Designing an antibody Fv against Psb28

A tyrosine near the end of the target chain lies against a cluster of hydrophobic antibody side chains, and it is our landmark for this site. It belongs to the photosystem II reaction center protein Psb28 from Prochlorococcus marinus. Every structure and binding effect here is computed rather than measured.

Here is the target: MSSSKINPAIQFYEGVDETAIPEIRLTRSKDGKTGQAIFVFQKPDALSEATTGDITGMTLIDDEGALKTREVKARFLNGEPSAIEATYTWKTESDFERFMRFAERYAKKNGLGYSSK

And here is our starting Fv: VH: QVQLVQSGAEVKKPGASVKVSCKASGYDEIDASYHWVRQAPGQGLEWMGRILVFNGKTKYAPRLQDRVTMTRDTSTSTVYMELSSLRSEDTAVYYCARSNMFNNAIEYWGQGTTVTVSS VL: DVVMTQSPLSLPVTLGQPASISCKSSQSLANVRGVYLLNWFQQRPGQSPRRLIYEASNRSSGVPDRFSGSGSGTDFTLKISRVEAEDVGVYYCMQNYEDPLTFGQGTRLEIK

Folding the sequences together gives this model.
């Protein structure tokens, strides 16, 4: 498939698209209505800017708007920041469905297996 | 660690259908993608298709799309592959396999199910 | 469809010696980030396949470090630094760059 009409993106700084492709895992609560997407970015662009302000969140952007989380933390290797782990939580089935539409668009843009190319 | 346990061997006549099951024991994640891969005797591996657990969406190999159907039952953590209009060349070991839905790097494999098609 | 071509198809090796298996794809397997979507599987006699390598060079959990993967573009290699008796089996490469997923023909590794 050709490129997406809308450029889905993940940002740690407003207006700056992160180019590292994260590993994404999903978990679901016992009741099935809430859950989390856990993103792990190895050596992301966001960690290469040592003088920029602190990373306080992650924004998932597509043609429907933005999804935001403040659950972002750095991982360290040998005392140096090496990865970012971010957690996006959905609290309703509607929120999950909205997140999954972002995930599908992002996967298509980046050639990930969620949707076929 | 995920374990995939498949249903037992099947013997079928040409023209029949076969339905093979694959149960994920111990742990089932909504981000799972299950693949079916078959291996004819003495031959290599052929991808048949995959199914996403969270919504049941499928993708089939073009060679098989007219005859294969994949389904899942989330309440039992089981996926199914049905192959219709069986021919002798469908004799194979059928494997279920699992990847994360965000990539197709198949990681875990079931034990395989032998399907024999003979008259 | 992406065609995956392995060589050799039969590989007799003396115990303790290195082995090398080649896999070539009919098109580049790099995604938009330059990650090569190429996997290696081992199938021991009578067993299911087991993943050894993903993304061309990453060893799966529990895979001994004598196994390594390398390559870029369309040319990939699986190496075994010191072959052991338990390494007998058939080795397959597989691309997960596009559907349908496709495998190489397999390389049968035997102890001579």

Binder residues carry HC or LC, for heavy or light chain, and unprefixed residues are the target's. Numbering is sequential along each chain. Each round edits the best design so far, which we call the template.

We begin with LC D99H in CDR-L3, where the aspartate has no steady partner. For binding to the target, the edit is predicted to be inconsequential. The histidine only brushes K117, probably too lightly to matter, and the template stays.

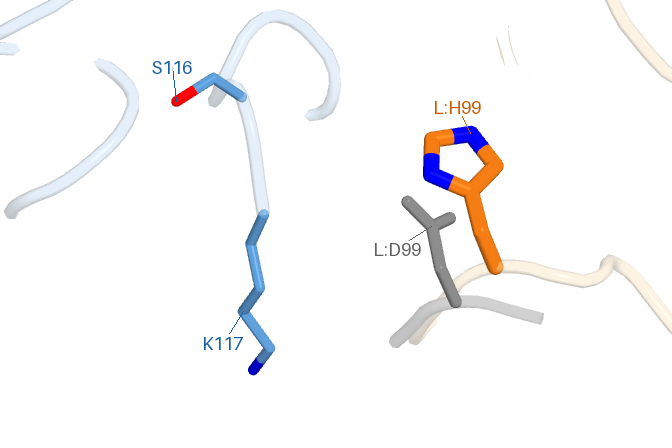
LC D99H is shown near S116 and K117, with the old side chain gray, the new one orange and target residues blue. In every panel, a dashed line is a polar contact in that particular model; the text follows the consensus of the predictions, so the two can differ.

Round two is HC D31S in CDR-H1, where the aspartate rests against L26 and hydrogen-bonds to its backbone. With serine installed, we expect a superior binder, and it becomes the template. Serine also touches R25, and both it and HC I30 gain backbone-to-backbone bonds with L26. The loop seems to pair more closely with this target strand.

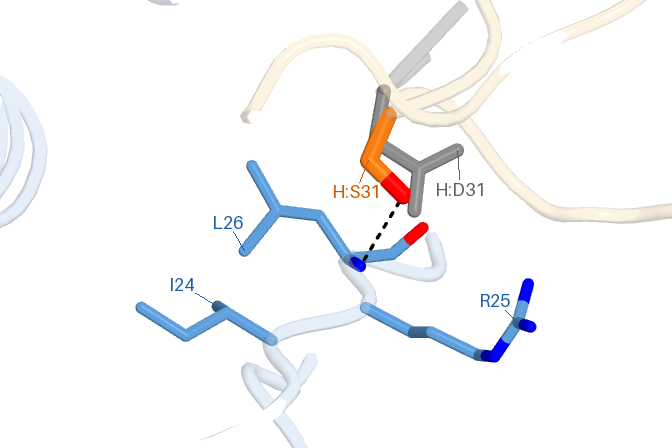
HC D31S is shown beside I24, R25 and L26.

Round three combines HC K57N, HC N100H and LC R33V. The CDR-H2 lysine has no steady contact, the CDR-H3 asparagine bonds to the I24 backbone, and the CDR-L1 arginine lies against I21 and N110. The set is worth a look because it severely impairs predicted binding. The Fv cannot be placed reliably, so we have no new contacts to read and cannot single out an edit.

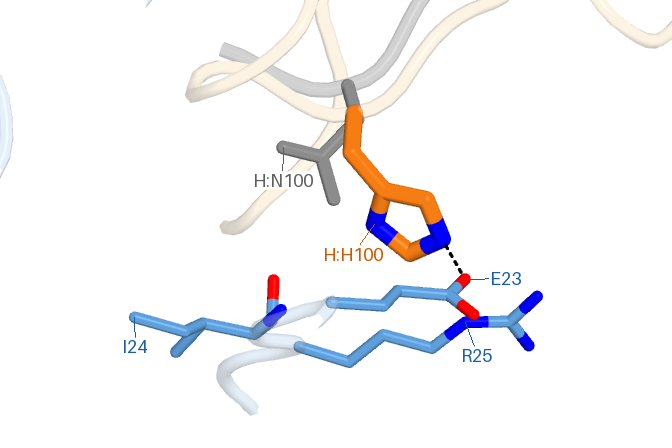
HC N100H is shown with E23, I24 and R25.

Round four brings HC I30L, HC K57E and HC A105R. The isoleucine sits among L26, R28, W90 and F96, while the other two lack steady partners. For predicted binding, the trio is slightly beneficial, and we carry it forward. Leucine keeps the same neighbors, glutamate grazes Y114 and S116, and arginine forms a salt bridge from CDR-H3 to E23. That charge pair may explain the gain, but it is never tested alone.

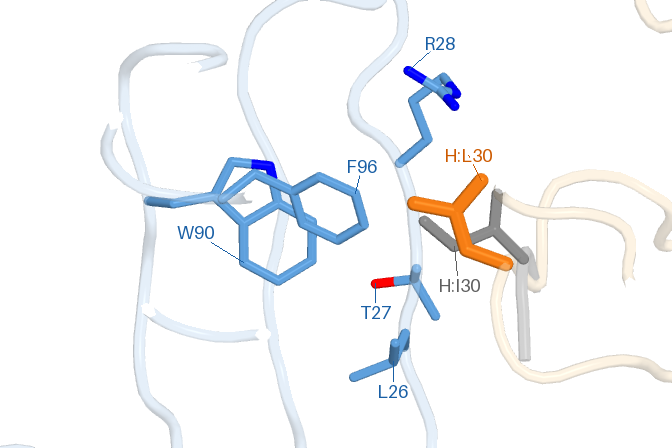
HC I30L is shown among L26, R28, W90 and F96.

Round five pairs HC N104D with LC D99S. The CDR-H3 asparagine skims G113, and the LC aspartate has no lasting contact. With both installed, the binder should prove equivalent, so the template stays. HC D104 hydrogen-bonds to Y114 and S115, but HC L52, HC F54 and HC F102 come away from Y114, perhaps cancelling the benefit.

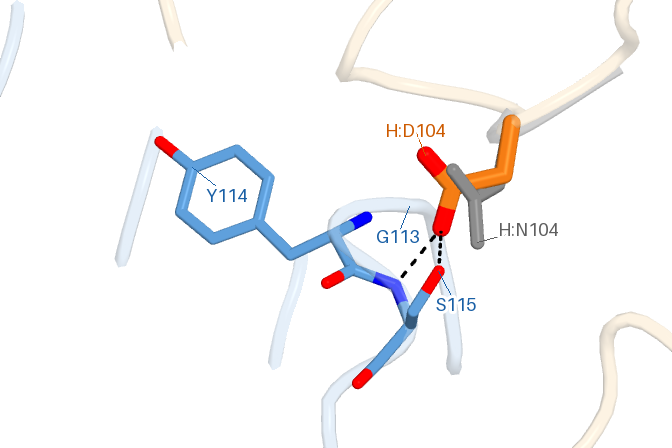
HC N104D is shown with G113, Y114 and S115.

Round six tries HC E57Y, at the fringe of Y114 and S116, and HC N100W, replacing the asparagine bonded to I24. The pair deserves a look because it greatly impairs computed binding. Again, no trustworthy pose emerges. Both rounds that enlarge HC N100 end this way, which suggests a tight polar site, although neither changes it alone.

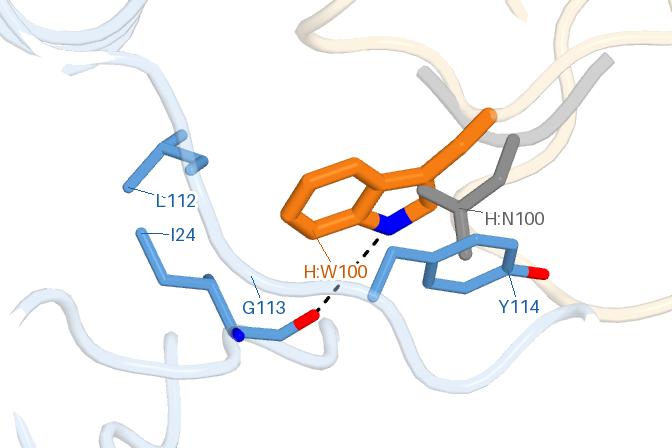
HC N100W is shown near I24, L112, G113 and Y114, with the old binder laid onto the new pose.

Round seven pairs HC N104D with LC L101W. The asparagine skims G113, and the CDR-L3 leucine has no steady contact. For binding, the pair is predicted to be beneficial, and both edits join the template. The aspartate rests on G113 and forms a salt bridge with K117, which also brushes the tryptophan and bonds to the LC N96 backbone. The tryptophan may help position that lysine, but we cannot divide the credit.

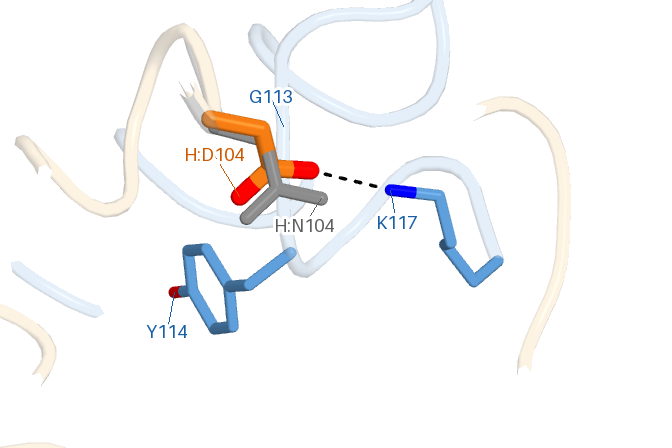
HC N104D is shown with G113, Y114 and K117.

Round eight is HC R50L in CDR-H2, where the arginine just reaches Y114. With leucine installed, we expect an equivalent binder and keep the template. Leucine, HC E57 and HC K59 settle against Y114 as HC M101 and HC F102 lose their packing there, apparently an even trade.

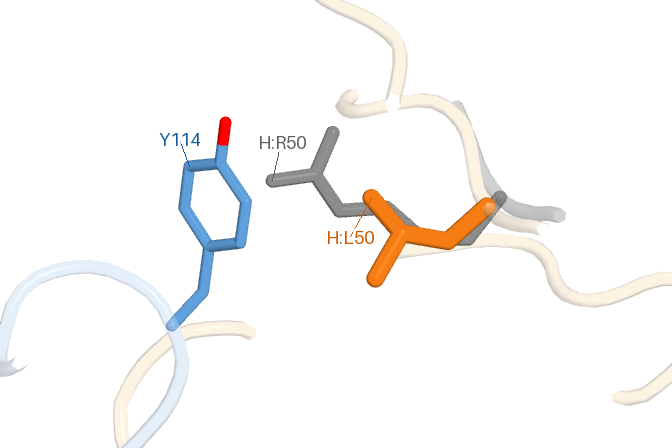
HC R50L is shown beside Y114.

Round nine is HC S31W, replacing the serine against R25 and L26. It is worth a look because it sharply impairs predicted binding. Tryptophan reaches I24, L26, F99, M100 and A103, but HC L30 loses its L26 backbone bond and its W90 contact, and HC F54 leaves F96. The big ring probably makes room by displacing its neighbors.

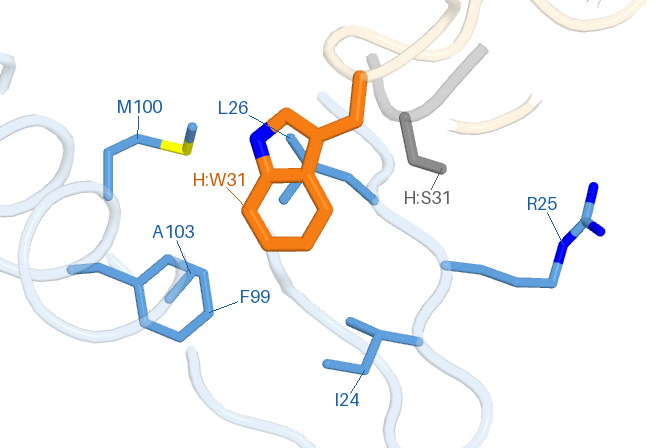
HC S31W is shown among I24, L26, F99, M100 and A103.

Round ten combines HC E29D, HC L30I and LC D99T. The glutamate pairs with R25, the leucine sits by L26, R28, W90 and F96, and the aspartate grazes K117. For modelled binding, these edits are inconsequential, and we leave them behind. Isoleucine loses W90, but the R25 salt bridge survives and threonine still grazes K117, so the chemistry seems largely preserved.

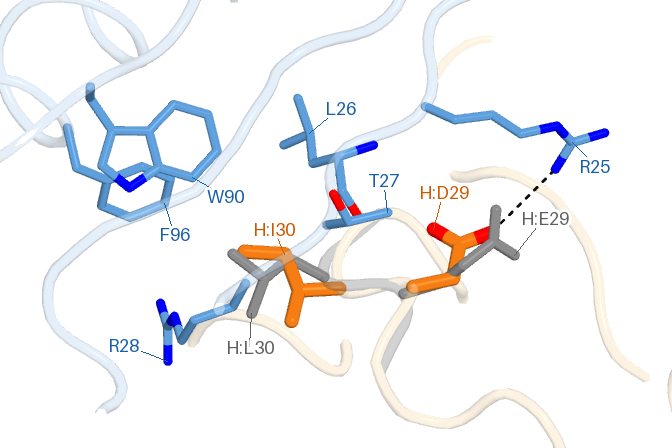
HC L30I and HC E29D are shown with R25, L26, R28, W90 and F96.

Round eleven, HC S31D, returns aspartate to where serine meets R25 and L26. With it installed, the binder should prove equivalent, so serine stays. Aspartate keeps those contacts, although HC L30 loses its backbone bond. Serine's earlier advantage seems to depend on context, in a way the contacts don't explain.

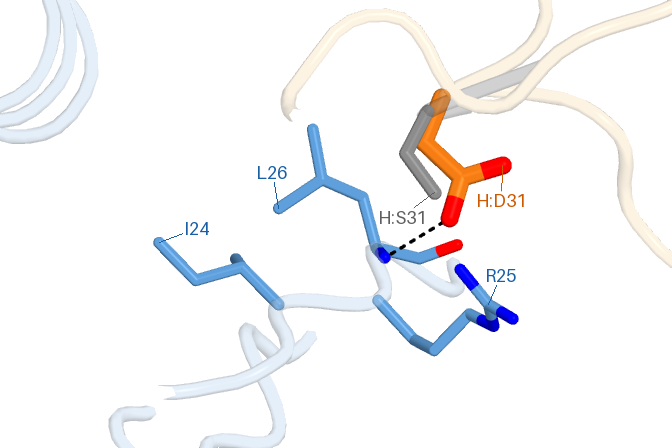
HC S31D is shown beside I24, R25 and L26.

Round twelve tries HC L30I, HC F54H and LC Y36N. The leucine occupies its patch around W90, the CDR-H2 phenylalanine leans on the helix at F96 and M100, and the CDR-L1 tyrosine has no steady partner. The set merits a look because it hardly moves predicted binding, and the template stands. All three replacements keep the contact pattern they inherit, with histidine's flat ring plausibly standing in for phenylalanine.

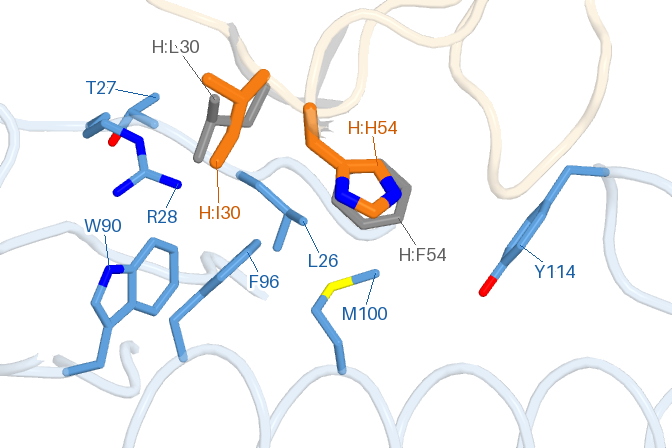
HC L30I and HC F54H are shown with L26, W90, F96, M100 and Y114.

Round thirteen pairs HC L30Y, in that same W90 patch, with HC F102L, where the CDR-H3 ring spans I24, L26, A103 and Y114. For binding, the pair is predicted to be harmful. Tyrosine gains a hydrogen bond to R28 but loses W90, while the new leucine misses L26 and A103. Poorer hydrophobic fit at either position could be responsible.

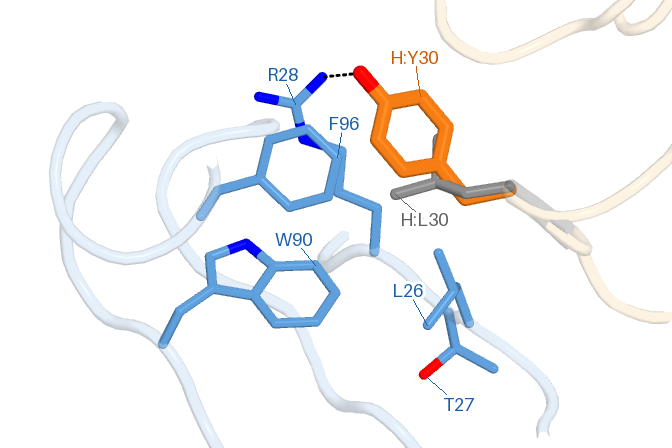
HC L30Y is shown among L26, T27, R28, W90 and F96.

Round fourteen brings HC E29W, HC S31V and HC N103L. The glutamate pairs with R25, the serine bonds to the L26 backbone, and the asparagine bonds to E23. With these installed, we expect a far inferior binder. The pose shifts, with tryptophan finding no steady partner, valine touching L26 and M100, and leucine lying against E23. Removing those polar links probably lets the loops slip along the strand.

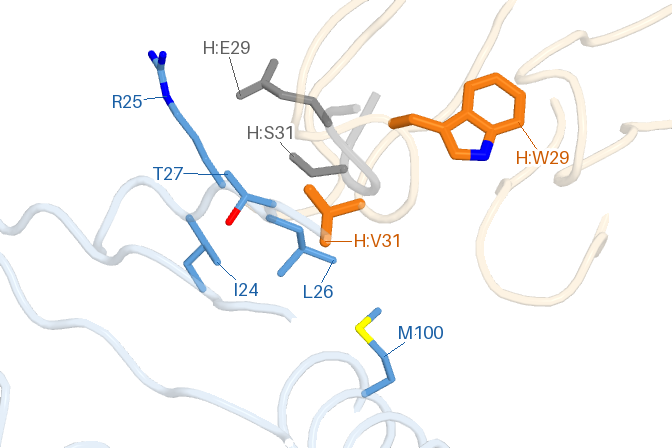
HC S31V and HC E29W are shown with R25, L26, T27 and M100.

Round fifteen tries LC V32Q and LC D99K, where the CDR-L1 valine rests on N110 and the aspartate grazes K117. The pair is worth a look because it leaves computed binding about level, so the template holds. Glutamine bonds to the K108 backbone and lysine to the K117 backbone, while HC D104 loses its salt bridge. These contacts may simply be interchangeable.

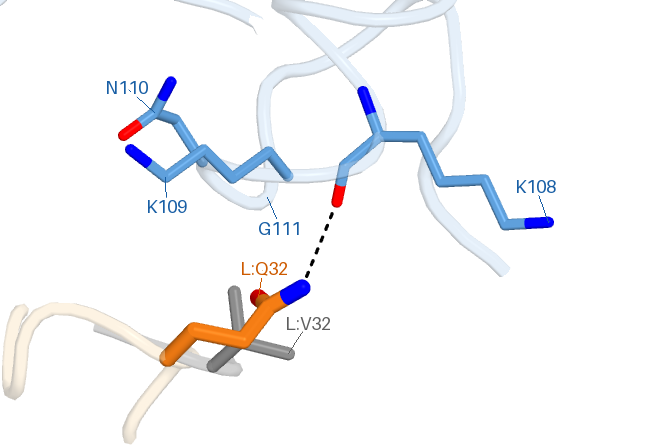
LC V32Q is shown with K108, K109, N110 and G111.

Round sixteen is LC V32D, again replacing the valine on N110. For predicted binding, it is inconsequential, and we don't keep it. Aspartate finds no steady contact, suggesting that the valine contributes little.

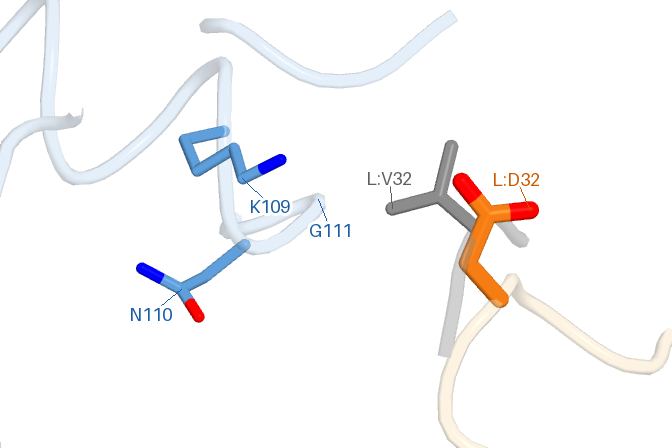
LC V32D is shown near K109, N110 and G111.

The best of the series is therefore the round seven template, predicted to bind far better than the start. It carries HC I30L, HC D31S, HC K57E, HC N104D, HC A105R and LC L101W.

Here is its sequence: VH: QVQLVQSGAEVKKPGASVKVSCKASGYDELSASYHWVRQAPGQGLEWMGRILVFNGETKYAPRLQDRVTMTRDTSTSTVYMELSSLRSEDTAVYYCARSNMFNDRIEYWGQGTTVTVSS VL: DVVMTQSPLSLPVTLGQPASISCKSSQSLANVRGVYLLNWFQQRPGQSPRRLIYEASNRSSGVPDRFSGSGSGTDFTLKISRVEAEDVGVYYCMQNYEDPWTFGQGTRLEIK

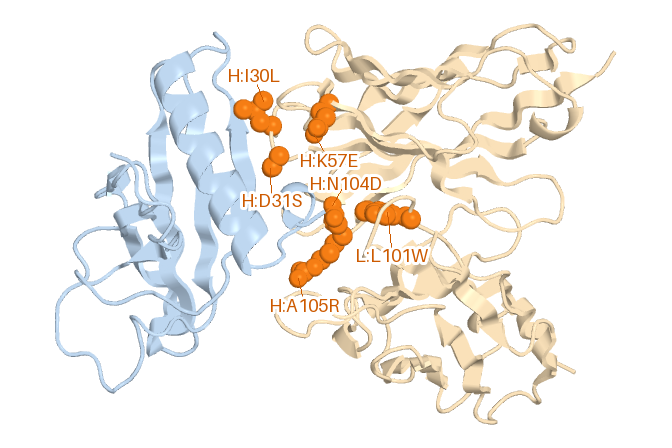
The final complex shows the target in pale blue and the binder in pale orange, with side chains that differ from the start as orange spheres.

So what does this target want? The predictions favor a close, polar fit along the strand from E23 to R28. That means an acid at HC 29 facing R25, a small polar residue such as serine at HC 31, and asparagine at HC 100 for the I24 backbone, with HC N103 and HC R105 meeting E23.

Alongside, they favor hydrophobic packing, with leucine or isoleucine at HC 30, a ring at HC 54 against F96 and M100, and phenylalanine at HC 102, which joins HC M101 on our landmark, Y114. HC D104 and LC W101 are favored together near K117, although the salt bridge there often disappears at no predicted cost. LC 32 and LC 99 tolerate varied side chains.

The predictions warn against bulk at HC 31 and, on the evidence of combined edits, against enlarging HC N100, pairing tyrosine at HC 30 with leucine at HC 102, or swapping the strand's polar partners for hydrophobic ones.